Designing a minibinder against a tail fiber assembly protein

Our target is a tail fiber assembly protein from the Rhizobium/Agrobacterium group, possibly just one domain of it.

Target sequence: MKSALVKNGAIDTISFEPQKKPWIDVADDVFAGFVKDGTGWKAPPSEPVAVDDYQHAIQRLVDEKASARRYNSGDALASYVASTVPAWKAEAEAFVAWRDAVWQYAYAELAKVQAEARDQPSIADFLLELPEIVWPNS

Starting binder, 82 residues: SRKEKLEDIYKSLKGLKKLIQSYAKNSLNPSKTIAKDILKNLKMILKDLGVDLKIDEKLEYYDEFIKEVEKLMSAAKKKIAQ

The site spans short strands and loops. Here the target offers nonpolar side chains at Ile14, Phe16, Phe31, Phe34 and Pro44, with acidic ones nearby at Asp12, Glu17, Asp28 and Glu47. The binder meets them mainly with its first two helices and the connecting loop. All structures and outcomes here are computed, and none has been confirmed by experiment. Each variant is built on the best design so far, the current lead, and compared with it. Substitutions are always in the binder.

We begin with lysine 11 to arginine, and predicted binding is about the same. In the first helix, lysine rests against the target's Asp28, and arginine adds a salt bridge to it. Elsewhere, contacts with the target's Ile123 and Val49 drop away. The starting design remains the current lead.

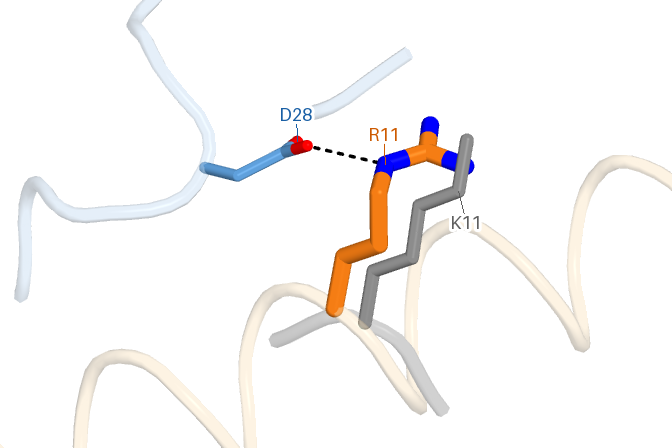
Lysine 11 to arginine beside target Asp28, with the old side chain gray, the new one orange and target residues blue. Only one of the repeated predictions is pictured each time, with dashes for its possible hydrogen bonds; the text counts only contacts that most of the models share.

Methionine 44 to leucine is favored by the calculation. Both side chains reach from the second helix to the target's Thr13 and Ile14, so the contacts alone do not explain the gain. Leucine is less flexible and may give up less freedom in settling against this strand. We carry Leu44 forward.

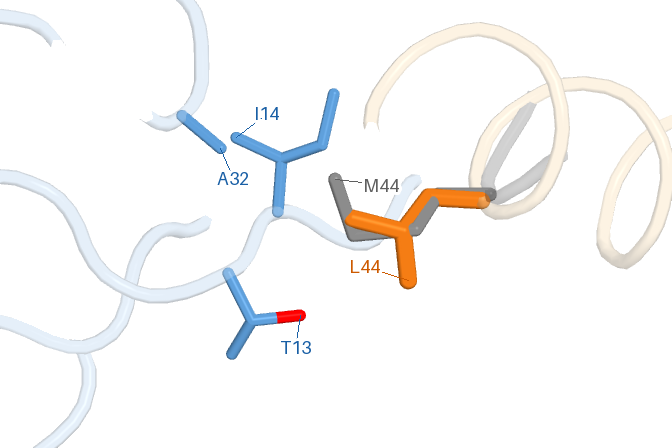
Methionine 44 to leucine, with target Thr13, Ile14 and Ala32.

On this new background, lysine 11 to arginine again scores level with the current lead. The salt bridge to the target's Asp28 reappears, but a charge pair near solvent may earn little, since water already accommodates both partners. Lysine stays.

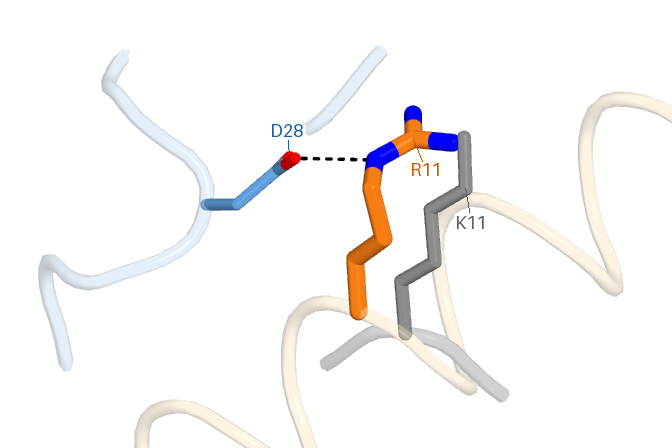
Lysine 11 to arginine, with target Asp28.

Next come leucine 19 to tryptophan, tyrosine 23 to alanine and proline 30 to phenylalanine, and predicted binding is much weaker. The model finds no reliable placement for the binder. In the current lead, Leu19 lies against the target's Phe34, while Tyr23 hydrogen-bonds to the backbone of target Pro44 and touches target Ser46. Pro30, in the loop, has no lasting contact. Crowding, a lost hydrogen bond or an altered loop could each contribute, and we cannot separate them.

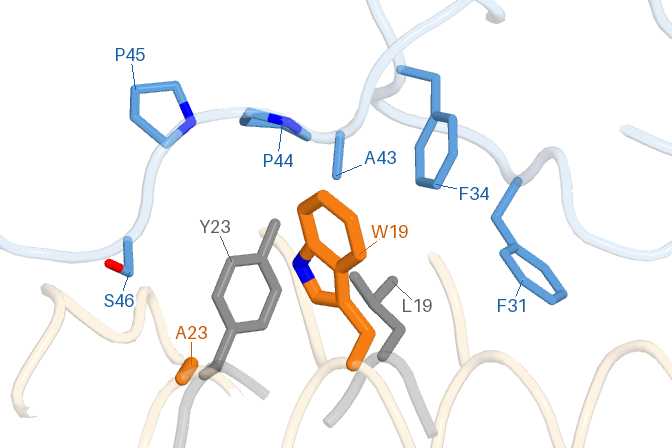
Leucine 19 to tryptophan and tyrosine 23 to alanine, overlaid on the earlier pose near target Phe31, Phe34, Pro44 and Ser46.

Serine 31 to phenylalanine is predicted to be severely damaging. This small loop residue sits against the target's Glu47, and with phenylalanine the binding arrangement becomes uncertain. A large nonpolar ring is plausibly a poor fit so close to a carboxylate.

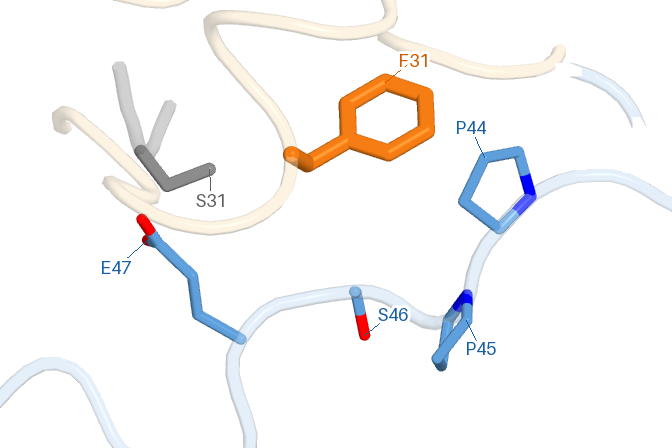
Serine 31 to phenylalanine, overlaid on the earlier pose beside target Pro44, Pro45, Ser46 and Glu47.

Leucine 16 to glutamine scores far below the current lead. Leucine, on the first helix, leans on the target's Phe31, whereas the glutamine variant has no dependable docking position. The likely cost is replacing a hydrophobic contact with an amide that needs hydrogen-bond partners.

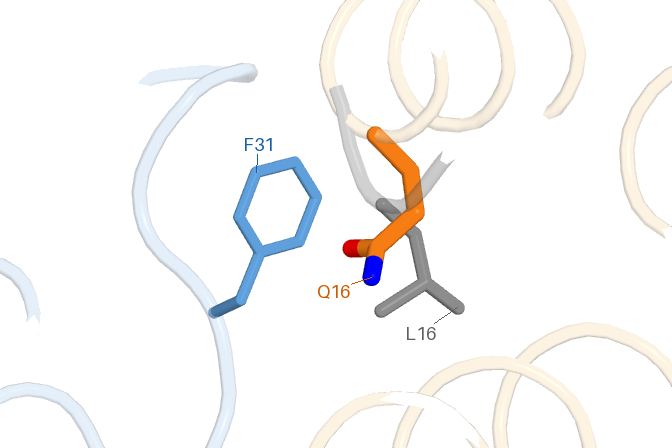
Leucine 16 to glutamine, with target Phe31.

With aspartate 37 to isoleucine, we expect a stronger binder. Aspartate, on the second helix, only grazes the target's Ala32, Gly33 and Pro44, while isoleucine settles onto Gly33. Glycine leaves the backbone exposed, and a nonpolar side chain can probably cover it more cheaply than a charged one. Nearby, the binder's Ile34 now meets target Pro44, its Ser31 hydrogen-bonds to target Glu47, and its Asn29 reaches target Val49. This becomes the current lead.

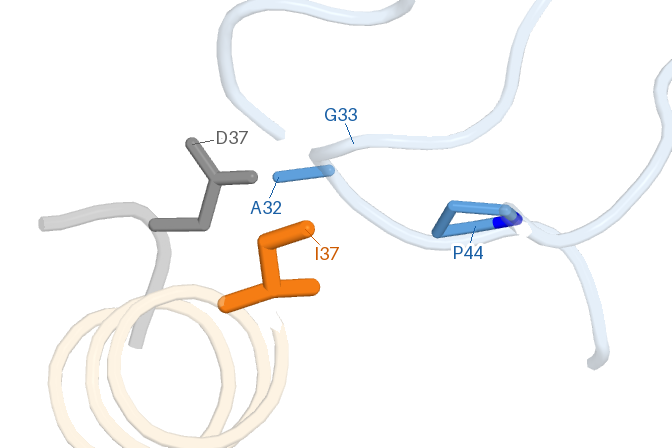
Aspartate 37 to isoleucine, with target Ala32, Gly33 and Pro44.

Isoleucine 37 to leucine is predicted to be tolerated, with no real change. Leucine covers the target's Gly33 and reaches its Pro44, while the binder's Ile34 and Asn29 lose their new contacts. Either branched hydrophobic shape seems to serve, and we keep isoleucine.

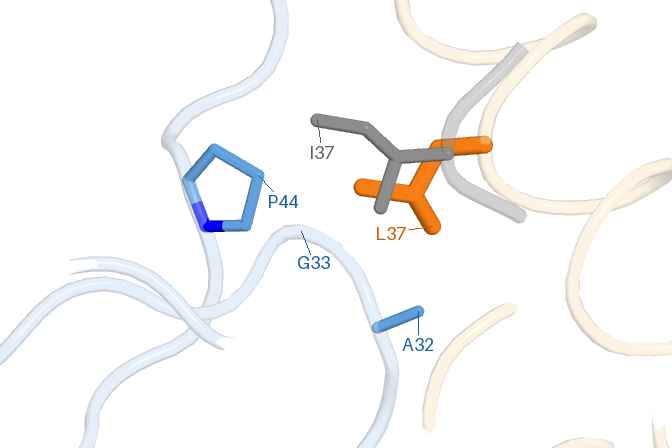
Isoleucine 37 to leucine, with target Ala32, Gly33 and Pro44.

Asparagine 41 to histidine is strongly disfavored by the calculation. From the second helix, asparagine fits against the target's Phe31 and Ala32 and hydrogen-bonds to the Ala32 backbone. With histidine, no convincing complex emerges. Its ring can form hydrogen bonds too, but may be too bulky to reproduce this geometry.

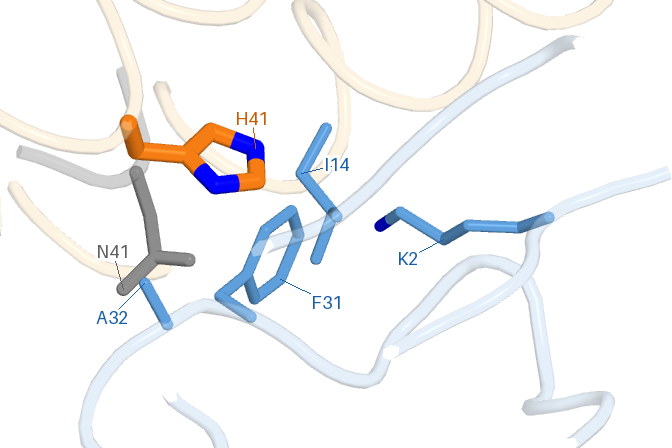
Asparagine 41 to histidine, with target Lys2, Ile14, Phe31 and Ala32.

For leucine 28 to valine, predicted binding is essentially unchanged. In the current lead, this loop leucine touches the target's Tyr54, Pro121, Ser122 and Ile123. Valine meets target Ala57 instead, and the loop's contact with target Val49 and hydrogen bond to target Glu47 disappear. The loop apparently can change partners at little cost. Leucine stays.

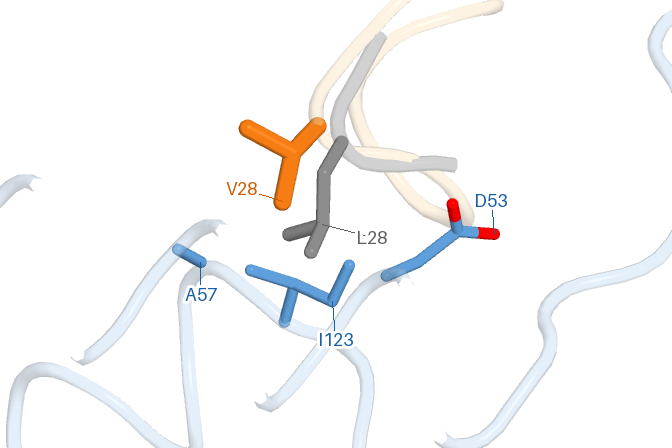
Leucine 28 to valine, with the old binder overlaid on the new pose near target Asp53, Ala57 and Ile123.

Combining lysine 11 to glycine, serine 12 to lysine and leucine 44 to glycine gives what is expected to be a much weaker binder. The glycines give up contact with the target's Asp28, Thr13 and Ile14. The new lysine loses serine's hydrogen bond to target Lys2, though it reaches the target's Val30 and Phe31. The binder shifts, and its Asp48 no longer bonds to the backbone of target Phe16. Glycine also tends to destabilize helices, but no single substitution can be blamed.

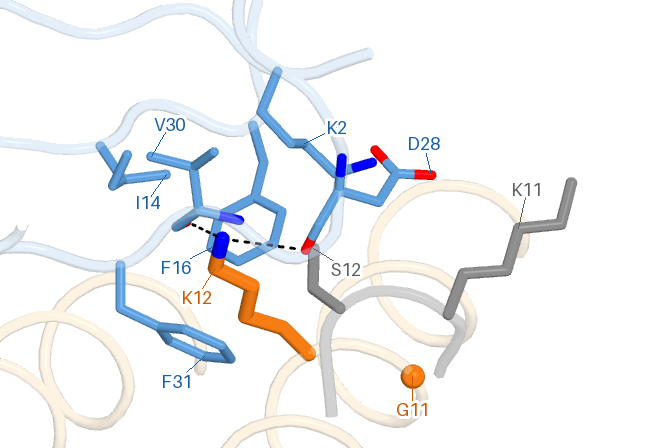
Serine 12 to lysine and lysine 11 to glycine, with target Lys2, Phe16, Asp28, Val30 and Phe31.

Leucine 28 to isoleucine, lysine 40 to asparagine and aspartate 48 to threonine together score below the current lead. Isoleucine finds no consistent partner. On the second helix, asparagine loses lysine's salt bridge and backbone hydrogen bond with the target's Asp12. Threonine still touches target Phe16 and removes a negative charge near target Glu17, but loses the hydrogen bond to the Phe16 backbone. These polar losses may explain the decline, though neither is tested alone.

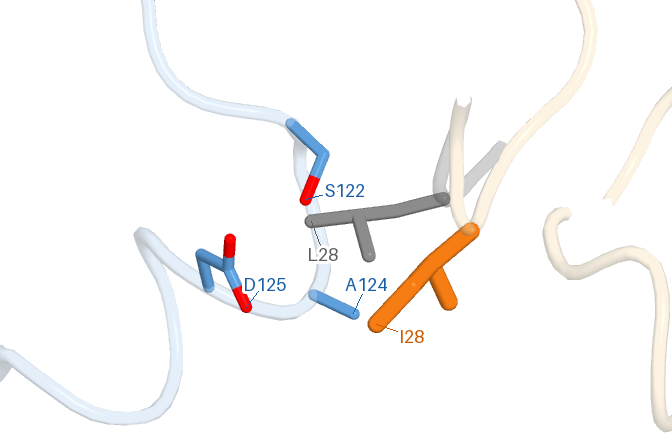
Leucine 28 to isoleucine, with the old binder overlaid on the new pose near target Ser122, Ala124 and Asp125.

Leucine 28 to alanine leaves predicted binding about where it was. Alanine keeps none of leucine's contacts with the target's Tyr54 or its Pro121 to Ile123 stretch, suggesting that they contribute little. That also points toward positions 40 and 48 in the preceding variant. The current lead stands.

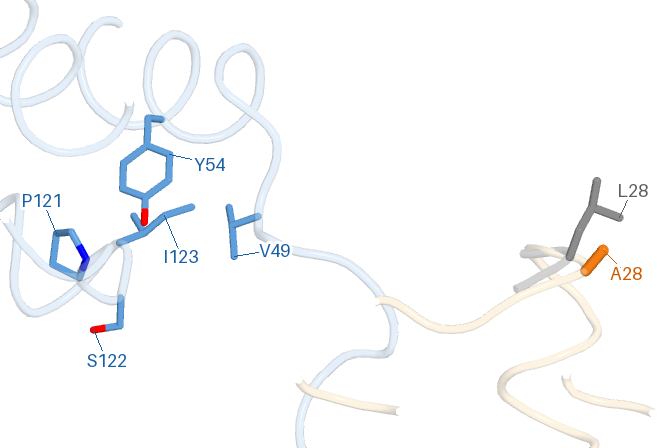
Leucine 28 to alanine, with target Val49, Tyr54, Pro121, Ser122 and Ile123.

Isoleucine 34 to glutamine is disfavored by the calculation. Isoleucine, on the second helix, rests on the target's Pro44, but glutamine makes no stable contact, and the binder's Ile37 also leaves target Gly33. These neighboring isoleucines may work as one hydrophobic patch, which a polar side chain disrupts.

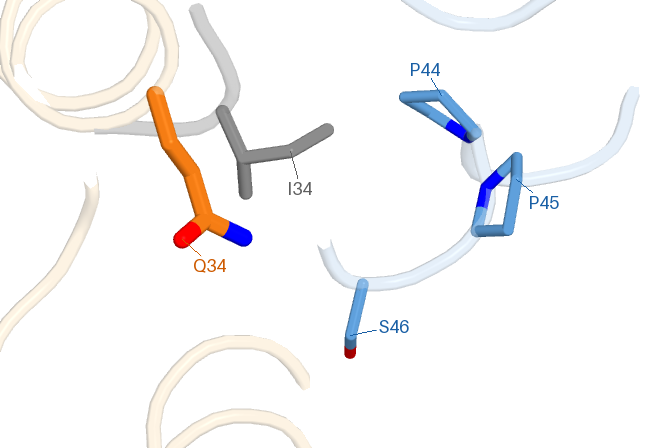
Isoleucine 34 to glutamine, with target Pro44, Pro45 and Ser46.

Glutamate 60 to aspartate scores on a par with the current lead. Both acidic loop residues hydrogen-bond to the target's His56, and the shorter aspartate also nestles against it. Preserving the charge and the bond appears to make this a neutral exchange, and glutamate stays.

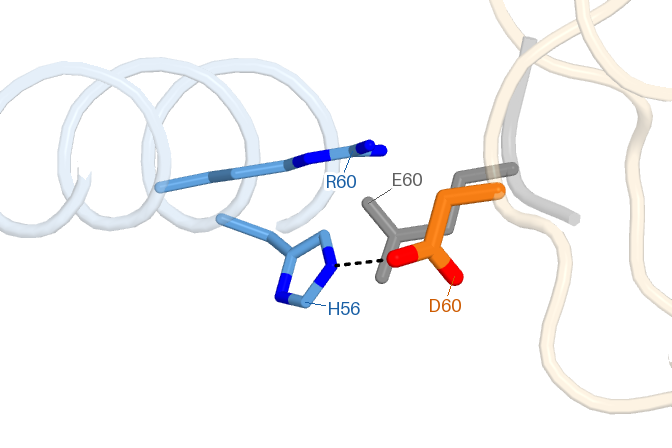
Glutamate 60 to aspartate, with target His56 and Arg60.

With tyrosine 23 to tryptophan, predicted binding is weaker. Tyrosine lies along the target's Pro44 and Ser46 and hydrogen-bonds to the Pro44 backbone. Tryptophan loses that bond and only brushes the target's Ala43, Pro44 and Ser46. A larger ring seems unable to replace a well-placed hydroxyl.

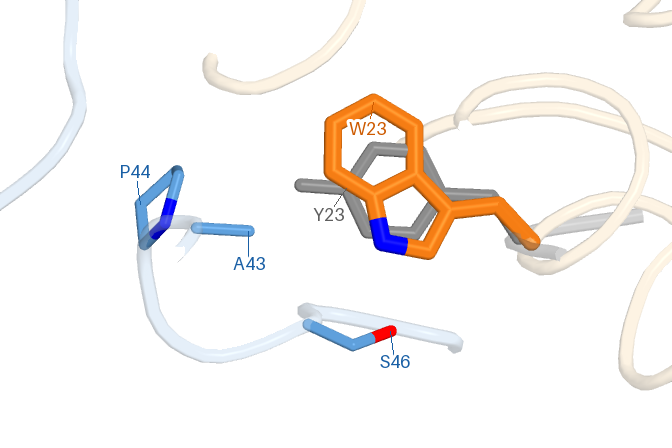
Tyrosine 23 to tryptophan, with the old binder overlaid on the new pose near target Ala43, Pro44 and Ser46.

Now take lysine 11 to arginine, glycine 15 to proline and leucine 16 to phenylalanine, a combination predicted to be advantageous. All lie in the first helix. Arginine forms its salt bridge with the target's Asp28. Proline contacts target Asp29, where glycine only skimmed target Phe31. Phenylalanine takes over leucine's contact with that Phe31, pairing aromatic rings. The binder's Asp8 also bonds to the backbone of target Met1 and no longer sits close to the like-charged target Asp28. Arginine alone was neutral earlier, which hints at the other substitutions, but neither is isolated. All three enter the current lead.

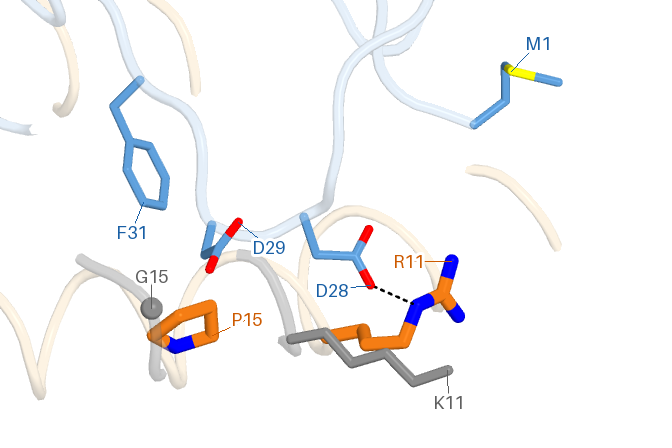
Lysine 11 to arginine and glycine 15 to proline, with target Met1, Asp28, Asp29 and Phe31.

Serine 31 to asparagine, isoleucine 34 to proline and aspartate 63 to leucine together score far below the current lead, and the model cannot place the binder with confidence. Serine had touched the target's Glu47 and isoleucine its Pro44, while Asp63, on the third helix, had no persistent partner. Positions 31 and 34 have each been sensitive alone, and proline may distort the second helix, but the cause remains unresolved.

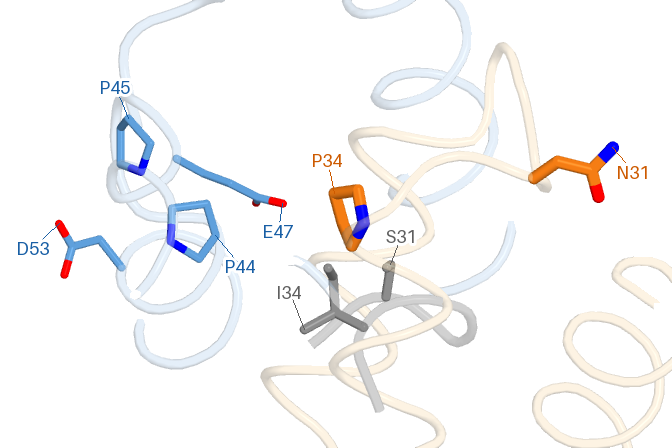
Isoleucine 34 to proline and serine 31 to asparagine, with target Pro44, Pro45, Glu47 and Asp53.

Aspartate 8 to alanine, glutamate 60 to lysine and phenylalanine 65 to tyrosine are predicted to be tolerated, without a gain. Alanine, on the first helix, keeps contact with the target's Phe16 but drops the hydrogen bond to target Met1, so that bond looks dispensable. Loop position 60 and third-helix position 65 hold no steady contact before or after. The current lead is retained.

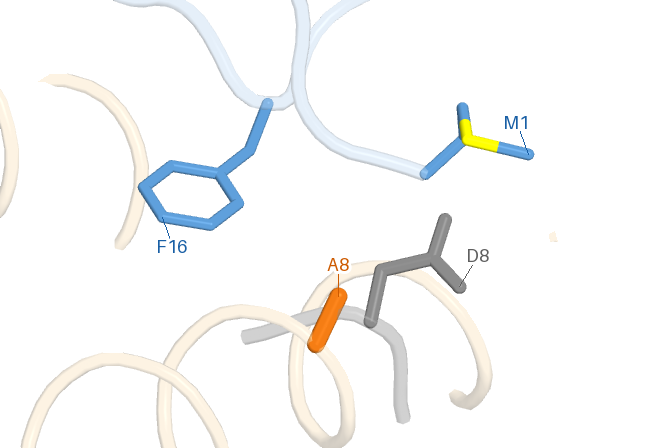
Aspartate 8 to alanine, with target Met1 and Phe16.

The best design overall therefore carries Arg11, Pro15, Phe16, Ile37 and Leu44. It scores far above the start, and its interface is predicted with confidence.

Final sequence: SRKEKLEDIYRSLKPFKKLIQSYAKNSLNPSKTIAKIILKNLKLILKDLGVDLKIDEKLEYYDEFIKEVEKLMSAAKKKIAQ

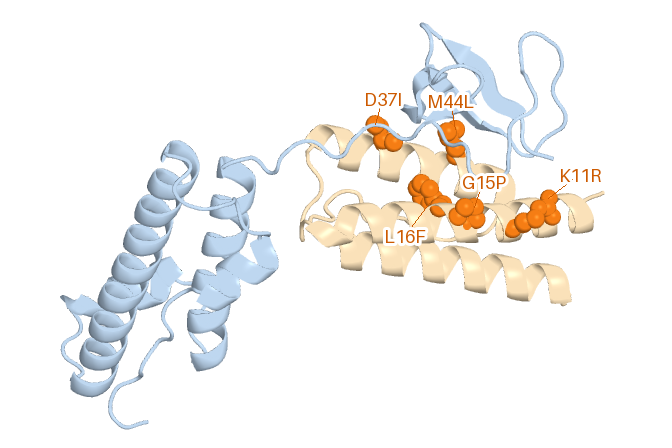
The whole final complex, with the target pale blue, the binder pale orange and side chains that differ from the start as orange spheres.

So what does this target want? The predictions favor hydrophobic cover along the binder's first two helices: leucine or phenylalanine at 16 against target Phe31, isoleucine at 34 against target Pro44, isoleucine or leucine at 37 over target Gly33, and leucine at 44 against target Thr13 and Ile14. They also favor precise hydrogen bonds to the target's backbone, from the binder's Tyr23 and Asn41, and a small serine at 31 beside target Glu47.

The binder's Ser12, Leu19, Lys40 and Asp48 look worth keeping, as does Arg11 with Pro15 and Phe16, though that evidence comes from combined substitutions. Binder positions 8, 28 and 60 appear more forgiving. The calculations argue against glutamine at the hydrophobic positions 16 and 34, a charged aspartate at 37, and bulkier rings at 23, 31 or 41, where fit seems to matter more than size.